# Designing an antibody Fv against a Xanthomonas colicin immunity domain

How does a binder cover a surface where acidic, basic and aromatic side chains lie close together? Burying a charge costs energy unless a partner replaces the lost water, yet a partner that suits one residue may repel its neighbor. This is the problem posed by a largely helical site on the target, a colicin immunity domain-containing protein from Xanthomonas.

Target sequence, possibly one domain of the protein: MKNRLGTYIDLLSGFVNGNVGALDFQKAYLEKFKKETARLDESIYNLLDAFFGDVDAYTDDQELLRENPSYYLDEKALRARASQVMSDLWNRRSARG

Starting antibody Fv: VH: EVQLVQSGAEVKKPGASVKVSCKASGYTFTYHQMHWVRQAPGQGLEWMGRISLFRGNTNYAQKFQGRVTMTRDTSISTAYMELSRLRSDDTAVYYCARRNLGYWGQGTLVTVSS VL: QSVLTQPPSVSEAPRQRVTISCSGSSSNIGSKLVHWYQQLPGKAPKLLIYYNNFRPAGVSDRFSGSKSGTSASLAISGLQSEDEADYYCAAIDSSTYDWVFGGGTKLTVL

Structure prediction before any mutation:
Amino acid sequence: MKNRLGTYIDLLSGFVNGNVGALDFQKAYLEKFKKETARLDESIYNLLDAFFGDVDAYTDDQELLRENPSYYLDEKALRARASQVMSDLWNRRSARG
Amino acid sequence: EVQLVQSGAEVKKPGASVKVSCKASGYTFTYHQMHWVRQAPGQGLEWMGRISLFRGNTNYAQKFQGRVTMTRDTSISTAYMELSRLRSDDTAVYYCARRNLGYWGQGTLVTVSS
Amino acid sequence: QSVLTQPPSVSEAPRQRVTISCSGSSSNIGSKLVHWYQQLPGKAPKLLIYYNNFRPAGVSDRFSGSKSGTSASLAISGLQSEDEADYYCAAIDSSTYDWVFGGGTKLTVL
Repeated sequence: MKNRLGTYIDLLSGFVNGNVGALDFQKAYLEKFKKETARLDESIYNLLDAFFGDVDAYTDDQELLRENPSYYLDEKALRARASQVMSDLWNRRSARG
Repeated sequence: EVQLVQSGAEVKKPGASVKVSCKASGYTFTYHQMHWVRQAPGQGLEWMGRISLFRGNTNYAQKFQGRVTMTRDTSISTAYMELSRLRSDDTAVYYCARRNLGYWGQGTLVTVSS
Repeated sequence: QSVLTQPPSVSEAPRQRVTISCSGSSSNIGSKLVHWYQQLPGKAPKLLIYYNNFRPAGVSDRFSGSKSGTSASLAISGLQSEDEADYYCAAIDSSTYDWVFGGGTKLTVL
């Protein structure tokens, strides 16, 4: 029943809504995308792949955030980005309809 | 520590090609998209394209379609941008930039003159 | 021709406040996150503000970003001579997913 895109939206929603913590979300998203074998639409793949880099850049280590501020994301930045990704995925679903 | 180190400056004649390298360290190379951005002397920033390092697929700005090729060698964590059929107005500093353009290489000056 | 429109230059006295505007459309600023870059003479651009209004650690709180509709602004308070630089706004285009930049704004501190 639930399509491939819907499973990504559900995962993002859980984090954005606060139901899933940032570290648990990070682990789940990285593992989900690493296992992705479907031939997704190119624009959707590029979005998920770009977000994979954002998720990988998340850290709660304050020293890393201080030392490499242009590389790492804190939780607020990750959540803001995740919200944008949800909107982009939703808009691409709607534009096809 | 995260670093993006680019190859050195180049001088080329019109009609030639140039290939600029960008070696990454301090992060998992294939997890992040690499972008290329150029800046002509006294001009603004111009996005050229990106490469998704997982699968190696690319997206180029329309202006460069047919002249630019972006590749990578994952064994040495290095991305490449090649621009062919060079013209004098391709004289610019060429930058690699990681992911959301949050981190940039030092730039590579390419001068195209006869 | 930059996709995003910025004033070519702005100037203001030390310790004063300046804003740099960035005007786009619904296909970029209106639907996507805005970033700002500072470029000192002879240097690569440096991320200054990302995701509309976030500051990387180490960037002074004298810098702030905002976005309304299809426009964004960078504000710099307490101007100092080391703030003299070129400033660029950037966003993704929602249809192509290309990055698009403003033309840049040269800030002079008089």

All structures and effects on binding here are computed predictions, not laboratory measurements. Binder residues carry HC (heavy chain) or LC (light chain), and all others belong to the target. Numbering is sequential along each chain.

## Step 1: LC Ser94Tyr

Is LC Ser94Tyr a help, a hindrance, or neither for binding the target?

Prediction: Neither, really. In CDR-L3, serine only grazes target Arg92, while tyrosine hydrogen bonds to it through the backbone. That bond needs no aromatic ring, which may be why the larger side chain adds nothing. Serine stays.

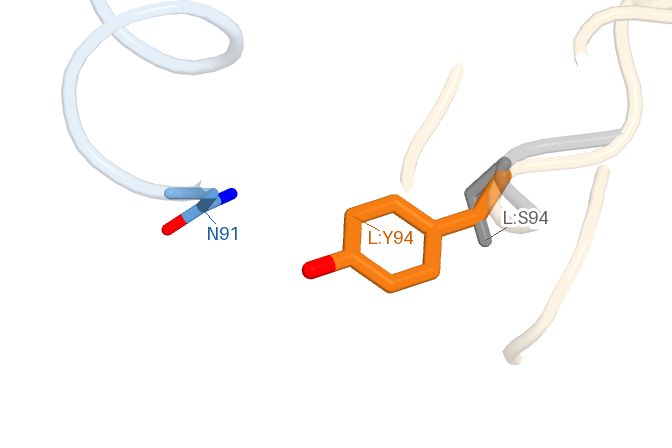
LC Ser94Tyr beside target Asn91, with the old side chain gray, the new one orange and the target blue. Dashes in these pictures mark polar contacts in a single prediction; the discussion ignores those that don't recur across predictions.

## Step 2: HC His32Tyr and LC Leu33Glu

Is binding enhanced by the variant carrying HC His32Tyr and LC Leu33Glu?

Prediction: No, it is predicted to be greatly diminished. The CDR-H1 histidine rests against target Gly53 and Tyr71 and hydrogen bonds to Asp56 and Tyr71. The CDR-L1 leucine lies against target Arg81 and Gln84. The variant cannot be placed reliably, so its contacts are unknown. Crowding by tyrosine and loss of leucine's nonpolar surface are both plausible causes, and neither mutation is kept.

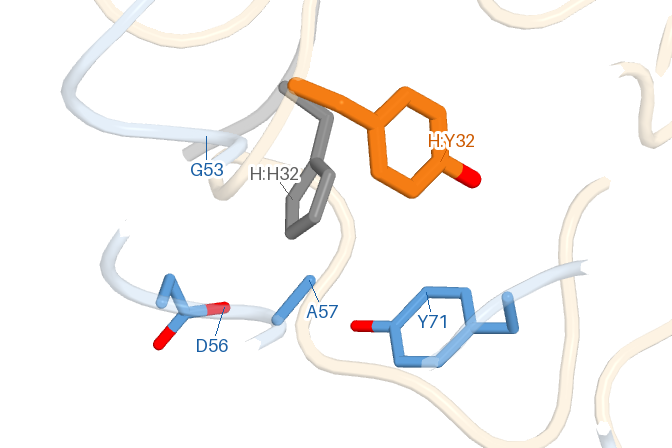
HC His32Tyr, laid onto the earlier design's pose, with target Gly53, Asp56, Ala57 and Tyr71.

## Step 3: LC Phe54Ile

In short, what is the expected effect of LC Phe54Ile on binding?

Prediction: It is expected to have essentially no effect. The CDR-L2 phenylalanine covers target Lys76, Ala77 and Ala80, and isoleucine reaches only Lys76 and Ala77. A branched hydrocarbon apparently serves about as well as the ring. The running best is unchanged.

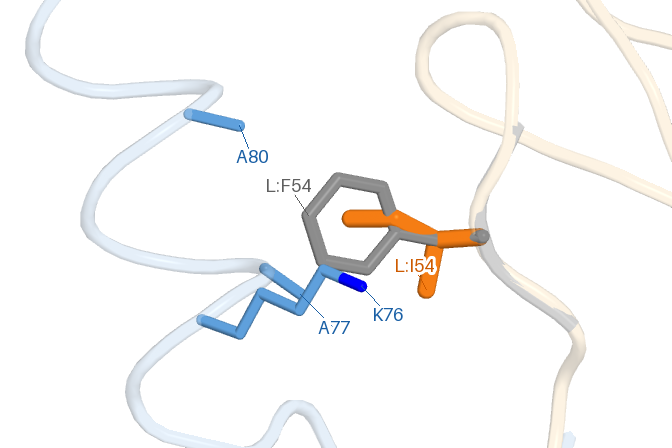
LC Phe54Ile with target Lys76, Ala77 and Ala80.

## Step 4: HC His32Gln and HC Asn57Phe

Imagine a binder that differs from the running best only by HC His32Gln and HC Asn57Phe. How would its affinity compare?

Prediction: Much higher modelled affinity. Glutamine keeps histidine's contacts with target Gly53 and Tyr71, and trades the hydrogen bond to Asp56 for one to the Gly53 backbone. In CDR-H2, phenylalanine replaces a hydrogen bond to target Asn46 with packing across Glu42, Tyr45 and Asn46. Elsewhere, the HC Val2 backbone bonds to target Asn68, and HC Tyr103 meets target Ser70 and Tyr71.

A flexible amide and a broader nonpolar face could each help, but their shares cannot be separated. Both enter the running best.

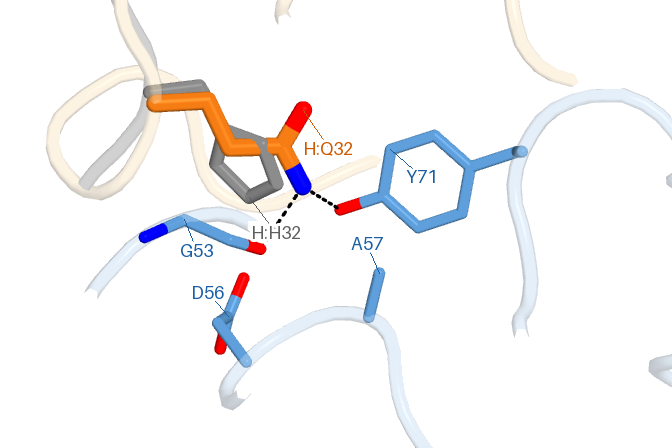
HC His32Gln with target Gly53, Asp56, Ala57 and Tyr71.

## Step 5: LC Lys32Gln

What is the verdict on LC Lys32Gln: a help, a hindrance, or neither?

Prediction: A help to modelled binding. In CDR-L1, a salt bridge with target Asp88 becomes a hydrogen bond, and framework residue LC Leu47 gains contact with target Ser70. Because target Arg81 is nearby, a neutral amide may satisfy Asp88 without bringing positive charges together. The mutation is carried forward.

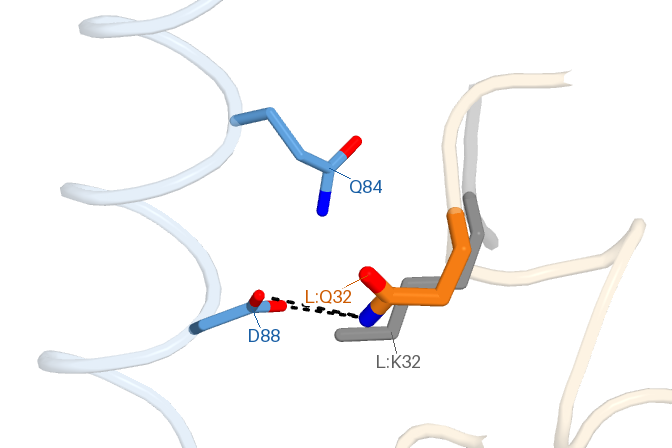
LC Lys32Gln with target Gln84 and Asp88.

## Step 6: HC Ser52Arg

Is binding to the target enhanced by HC Ser52Arg?

Prediction: No, computed binding is sharply diminished. The CDR-H2 serine hydrogen bonds to target Asp49. Arginine forms a salt bridge there and lies against Tyr45 and Asp49, but HC Phe54 loses its contact with target Phe52. The long side chain may disturb neighboring aromatic packing by more than the charge pair repays. Serine stays.

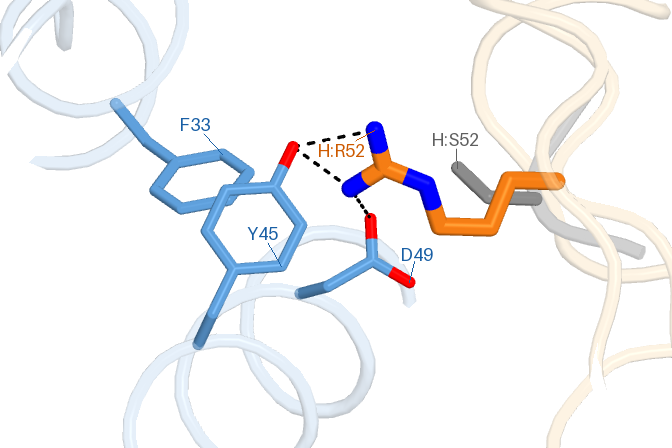
HC Ser52Arg with target Phe33, Tyr45 and Asp49.

## Step 7: LC Ala57Pro

What effect on binding is expected from LC Ala57Pro?

Prediction: No real effect is expected. Either residue at this CDR-L2 position sits against target Pro69, so one small nonpolar contact seems to replace another. HC Gln32 loses its bond to the target Gly53 backbone at no evident cost. Alanine is retained.

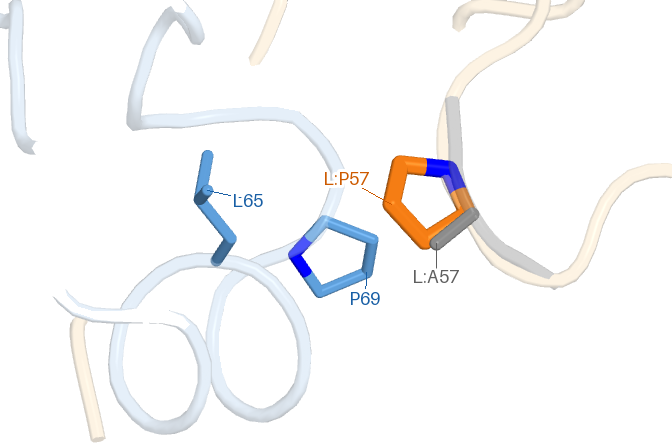
LC Ala57Pro with target Leu65 and Pro69.

## Step 8: HC Arg55Phe and HC Tyr103His

Suppose the running best changes only by HC Arg55Phe and HC Tyr103His. How would its affinity compare?

Prediction: Comparable computed affinity. The CDR-H2 arginine lies on target Tyr45 and hydrogen bonds to the backbones of Phe33, Lys34 and Glu36. Phenylalanine instead nestles among target Phe33, Tyr45 and Phe52. In CDR-H3, tyrosine's faint touch on target Ser70 gives way to a histidine with no lasting contact. Aromatic packing may offset the lost bonds, though the pairing leaves this uncertain. Neither mutation is kept.

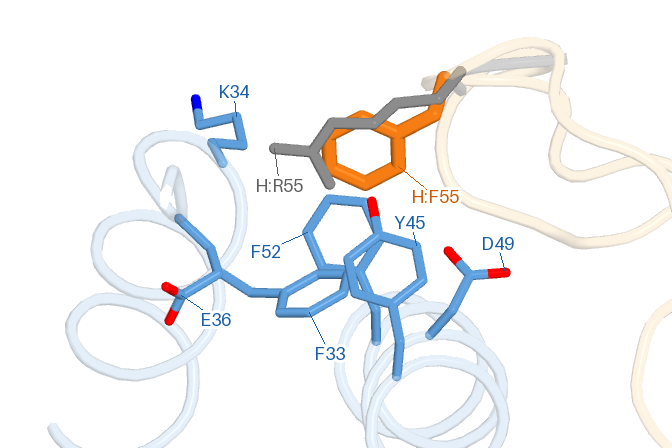
HC Arg55Phe with target Phe33, Lys34, Glu36, Tyr45, Asp49 and Phe52.

## Step 9: HC Gln32Arg and LC Tyr50Glu

Taken together, are HC Gln32Arg and LC Tyr50Glu a help, a hindrance, or neither?

Prediction: A severe hindrance to modelled binding. In the running best, the glutamine hydrogen bonds to target Asp56, Tyr71 and the Gly53 backbone, while the framework tyrosine covers target Leu73 and Ala77. No trustworthy arrangement emerges for the variant. As in step 2, a bulkier residue at HC position 32 arrives with a glutamate replacing an LC packing residue, and either could be responsible. Both are discarded.

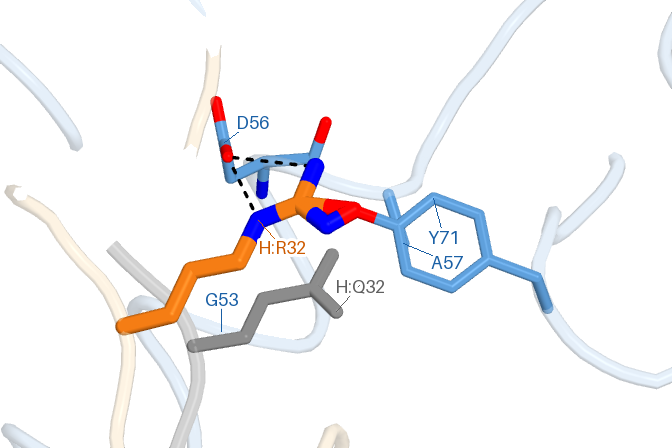
HC Gln32Arg with target Gly53, Asp56, Ala57 and Tyr71.

## Step 10: HC Asn100Asp

Does HC Asn100Asp enhance binding to the target?

Prediction: No, predicted binding is essentially unaltered. The CDR-H3 asparagine has no stable target partner, and aspartate puts a negative charge near target Asp54. Hydrogen bonds appear between the backbones of HC Tyr31 and target Gly53 and between LC Tyr97 and target Arg81, while HC Arg55 loses its bond to the target Lys34 backbone. Gains and penalties may cancel. Asparagine stays.

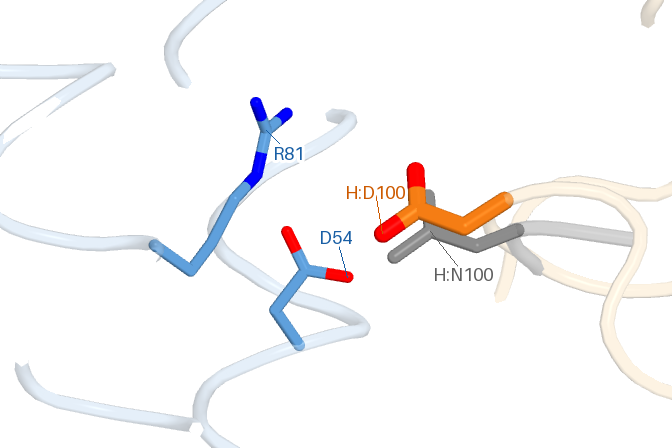
HC Asn100Asp with target Asp54 and Arg81.

## Step 11: LC Gln32Arg

Briefly, what is the expected effect of LC Gln32Arg?

Prediction: It is expected to diminish binding greatly. Arginine turns the hydrogen bond with target Asp88 back into a salt bridge, but also comes close to target Arg81, and HC Tyr27 loses contact with target Tyr71. Lysine and arginine both trail glutamine here, suggesting that a positive charge costs more than the bridge returns. Glutamine remains.

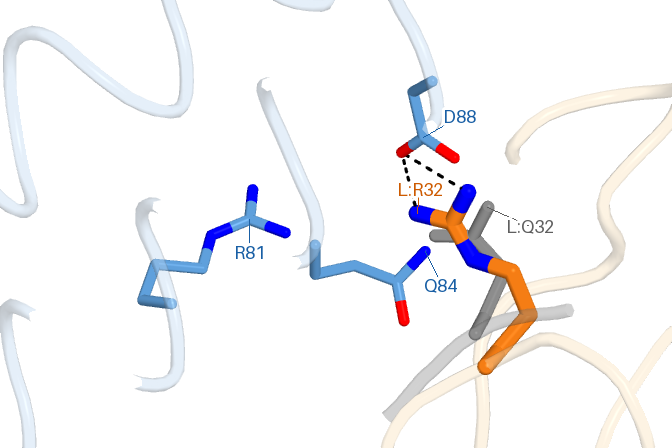
LC Gln32Arg with target Arg81, Gln84 and Asp88.

## Step 12: LC Leu33Asp

Imagine the running best with LC Leu33Asp as its only change. How would its affinity compare?

Prediction: Much lower predicted affinity. Leucine presses against target Arg81 and Gln84, whereas aspartate scarcely reaches Gln84 and makes no salt bridge with Arg81. LC Tyr51 gains a hydrogen bond to target Asp54 but leaves Ala77, and LC Leu47 leaves target Ser70. The position seems to need a hydrocarbon against the carbon stems of these polar side chains. Leucine stays.

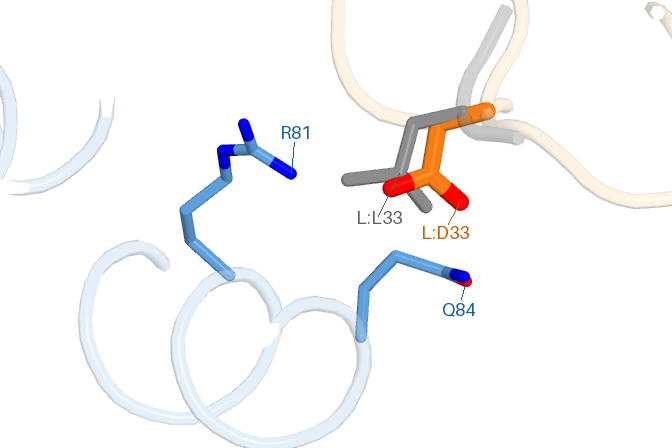
LC Leu33Asp with target Arg81 and Gln84.

## Step 13: HC Leu101Pro

Is HC Leu101Pro a help, a hindrance, or neither for binding?

Prediction: A help to computed binding. The CDR-H3 leucine makes no consistent contact, but proline fits against the target loop of Ser70, Tyr71, Tyr72 and Leu73. Its ring restricts the backbone and may hold CDR-H3 in a matching shape.

CDR-H1 contacts shift too. HC Thr30 gains packing and a hydrogen bond with target Tyr71, HC Tyr31 leaves target Lys34 and bonds through its backbone to Asp56, and HC Gln32 loses its bond to the target Gly53 backbone. Proline joins the running best.

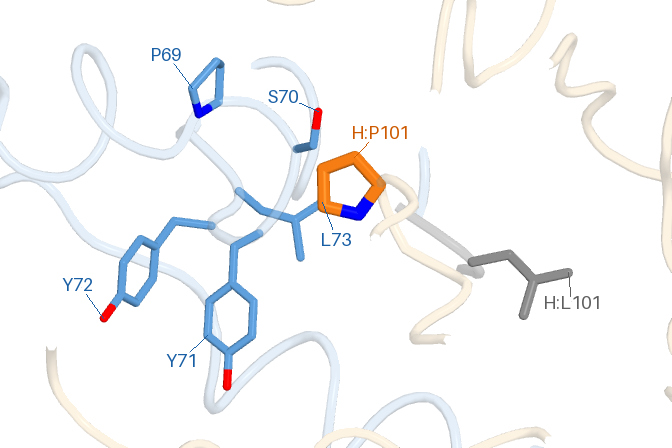
HC Leu101Pro, with the earlier binder laid onto the variant's pose, beside target Pro69, Ser70, Tyr71, Tyr72 and Leu73.

## Step 14: LC Leu33Ser

Is binding enhanced by the LC Leu33Ser variant?

Prediction: No, it is predicted to be diminished. Leucine's packing against target Gln84 dwindles to a glancing touch. HC Thr30 and HC Tyr31 also lose the contacts gained in step 13, with HC Tyr31 returning to target Lys34 and forming a backbone bond with Gly53. Since uncharged serine also falls short, lost packing probably contributes to aspartate's result as well. Leucine is retained.

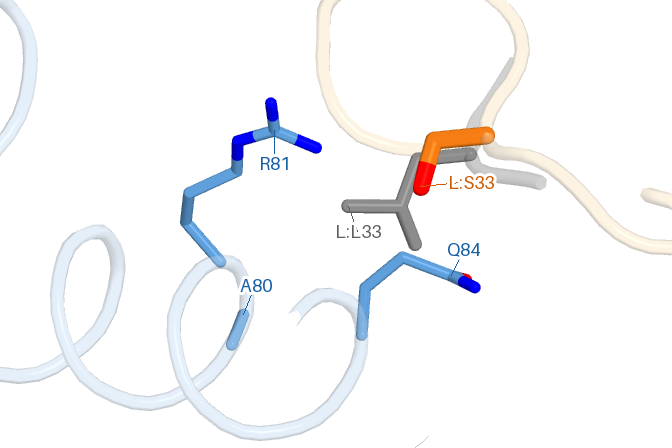
LC Leu33Ser with target Ala80, Arg81 and Gln84.

## Step 15: HC Tyr27Phe and HC Tyr103Asn

What is the expected effect of combining HC Tyr27Phe and HC Tyr103Asn?

Prediction: Essentially no effect on binding is expected. The CDR-H1 ring moves from target Leu64 to Tyr71, and asparagine keeps tyrosine's contacts with target Ser70 and Tyr71. HC Thr30 and HC Tyr31 shift as in step 14, so that shift alone seems a poor explanation for the loss there. Neither mutation is adopted.

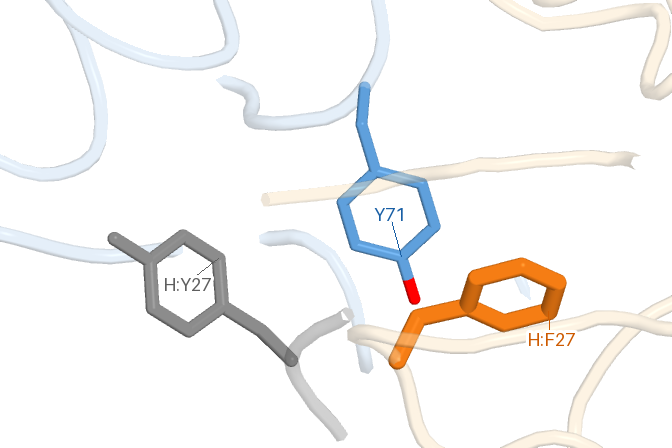
HC Tyr27Phe, with the earlier binder laid onto the variant's pose, beside target Tyr71.

## Step 16: LC Phe54His and LC Ser95Thr

Picture a binder differing from the running best only by LC Phe54His and LC Ser95Thr. How would its affinity compare?

Prediction: Lower modelled affinity. Histidine keeps target Lys76 and Ala77 but loses Ala80, while threonine preserves the CDR-L3 backbone bond to target Arg92. The same CDR-H1 shift recurs. Isoleucine also loses Ala80 in step 3 without penalty, so the contacts do not explain this result. Histidine's polarity might, but threonine cannot be excluded. Both are dropped.

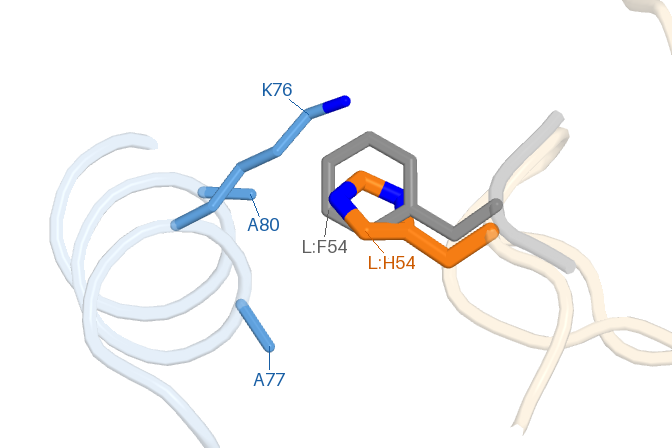
LC Phe54His with target Lys76, Ala77 and Ala80.

## The overall best

The design from step 13 carries HC His32Gln, HC Asn57Phe, HC Leu101Pro and LC Lys32Gln. It is predicted to bind far better than the start, with a confidently modelled interface.

Final sequence: VH: EVQLVQSGAEVKKPGASVKVSCKASGYTFTYQQMHWVRQAPGQGLEWMGRISLFRGFTNYAQKFQGRVTMTRDTSISTAYMELSRLRSDDTAVYYCARRNPGYWGQGTLVTVSS VL: QSVLTQPPSVSEAPRQRVTISCSGSSSNIGSQLVHWYQQLPGKAPKLLIYYNNFRPAGVSDRFSGSKSGTSASLAISGLQSEDEADYYCAAIDSSTYDWVFGGGTKLTVL

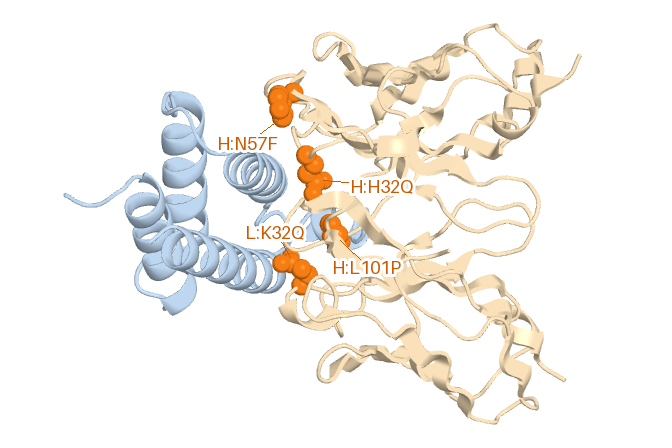
The final complex, with the target pale blue, the binder pale orange and side chains that differ from the start as orange spheres.

## What this target wants

Around the target's Tyr71 loop, the predictions favor proline at HC 101. They also favor, as a pair, glutamine at HC 32 beside target Gly53 and phenylalanine at HC 57 against target Tyr45. Target Asp49 is better served by a small hydrogen-bonding serine at HC 52 than by arginine.

Along the target helix from Lys76 to Asp88, they favor a neutral amide at LC 32, leucine at LC 33 and probably a nonpolar side chain at LC 54.

The predictions argue against positive charge at LC 32, short polar or acidic residues at LC 33 and, less certainly, bulky residues at HC 32 or glutamate at LC 50. At the positions tested, close packing and neutral hydrogen bonds fare better than added salt bridges.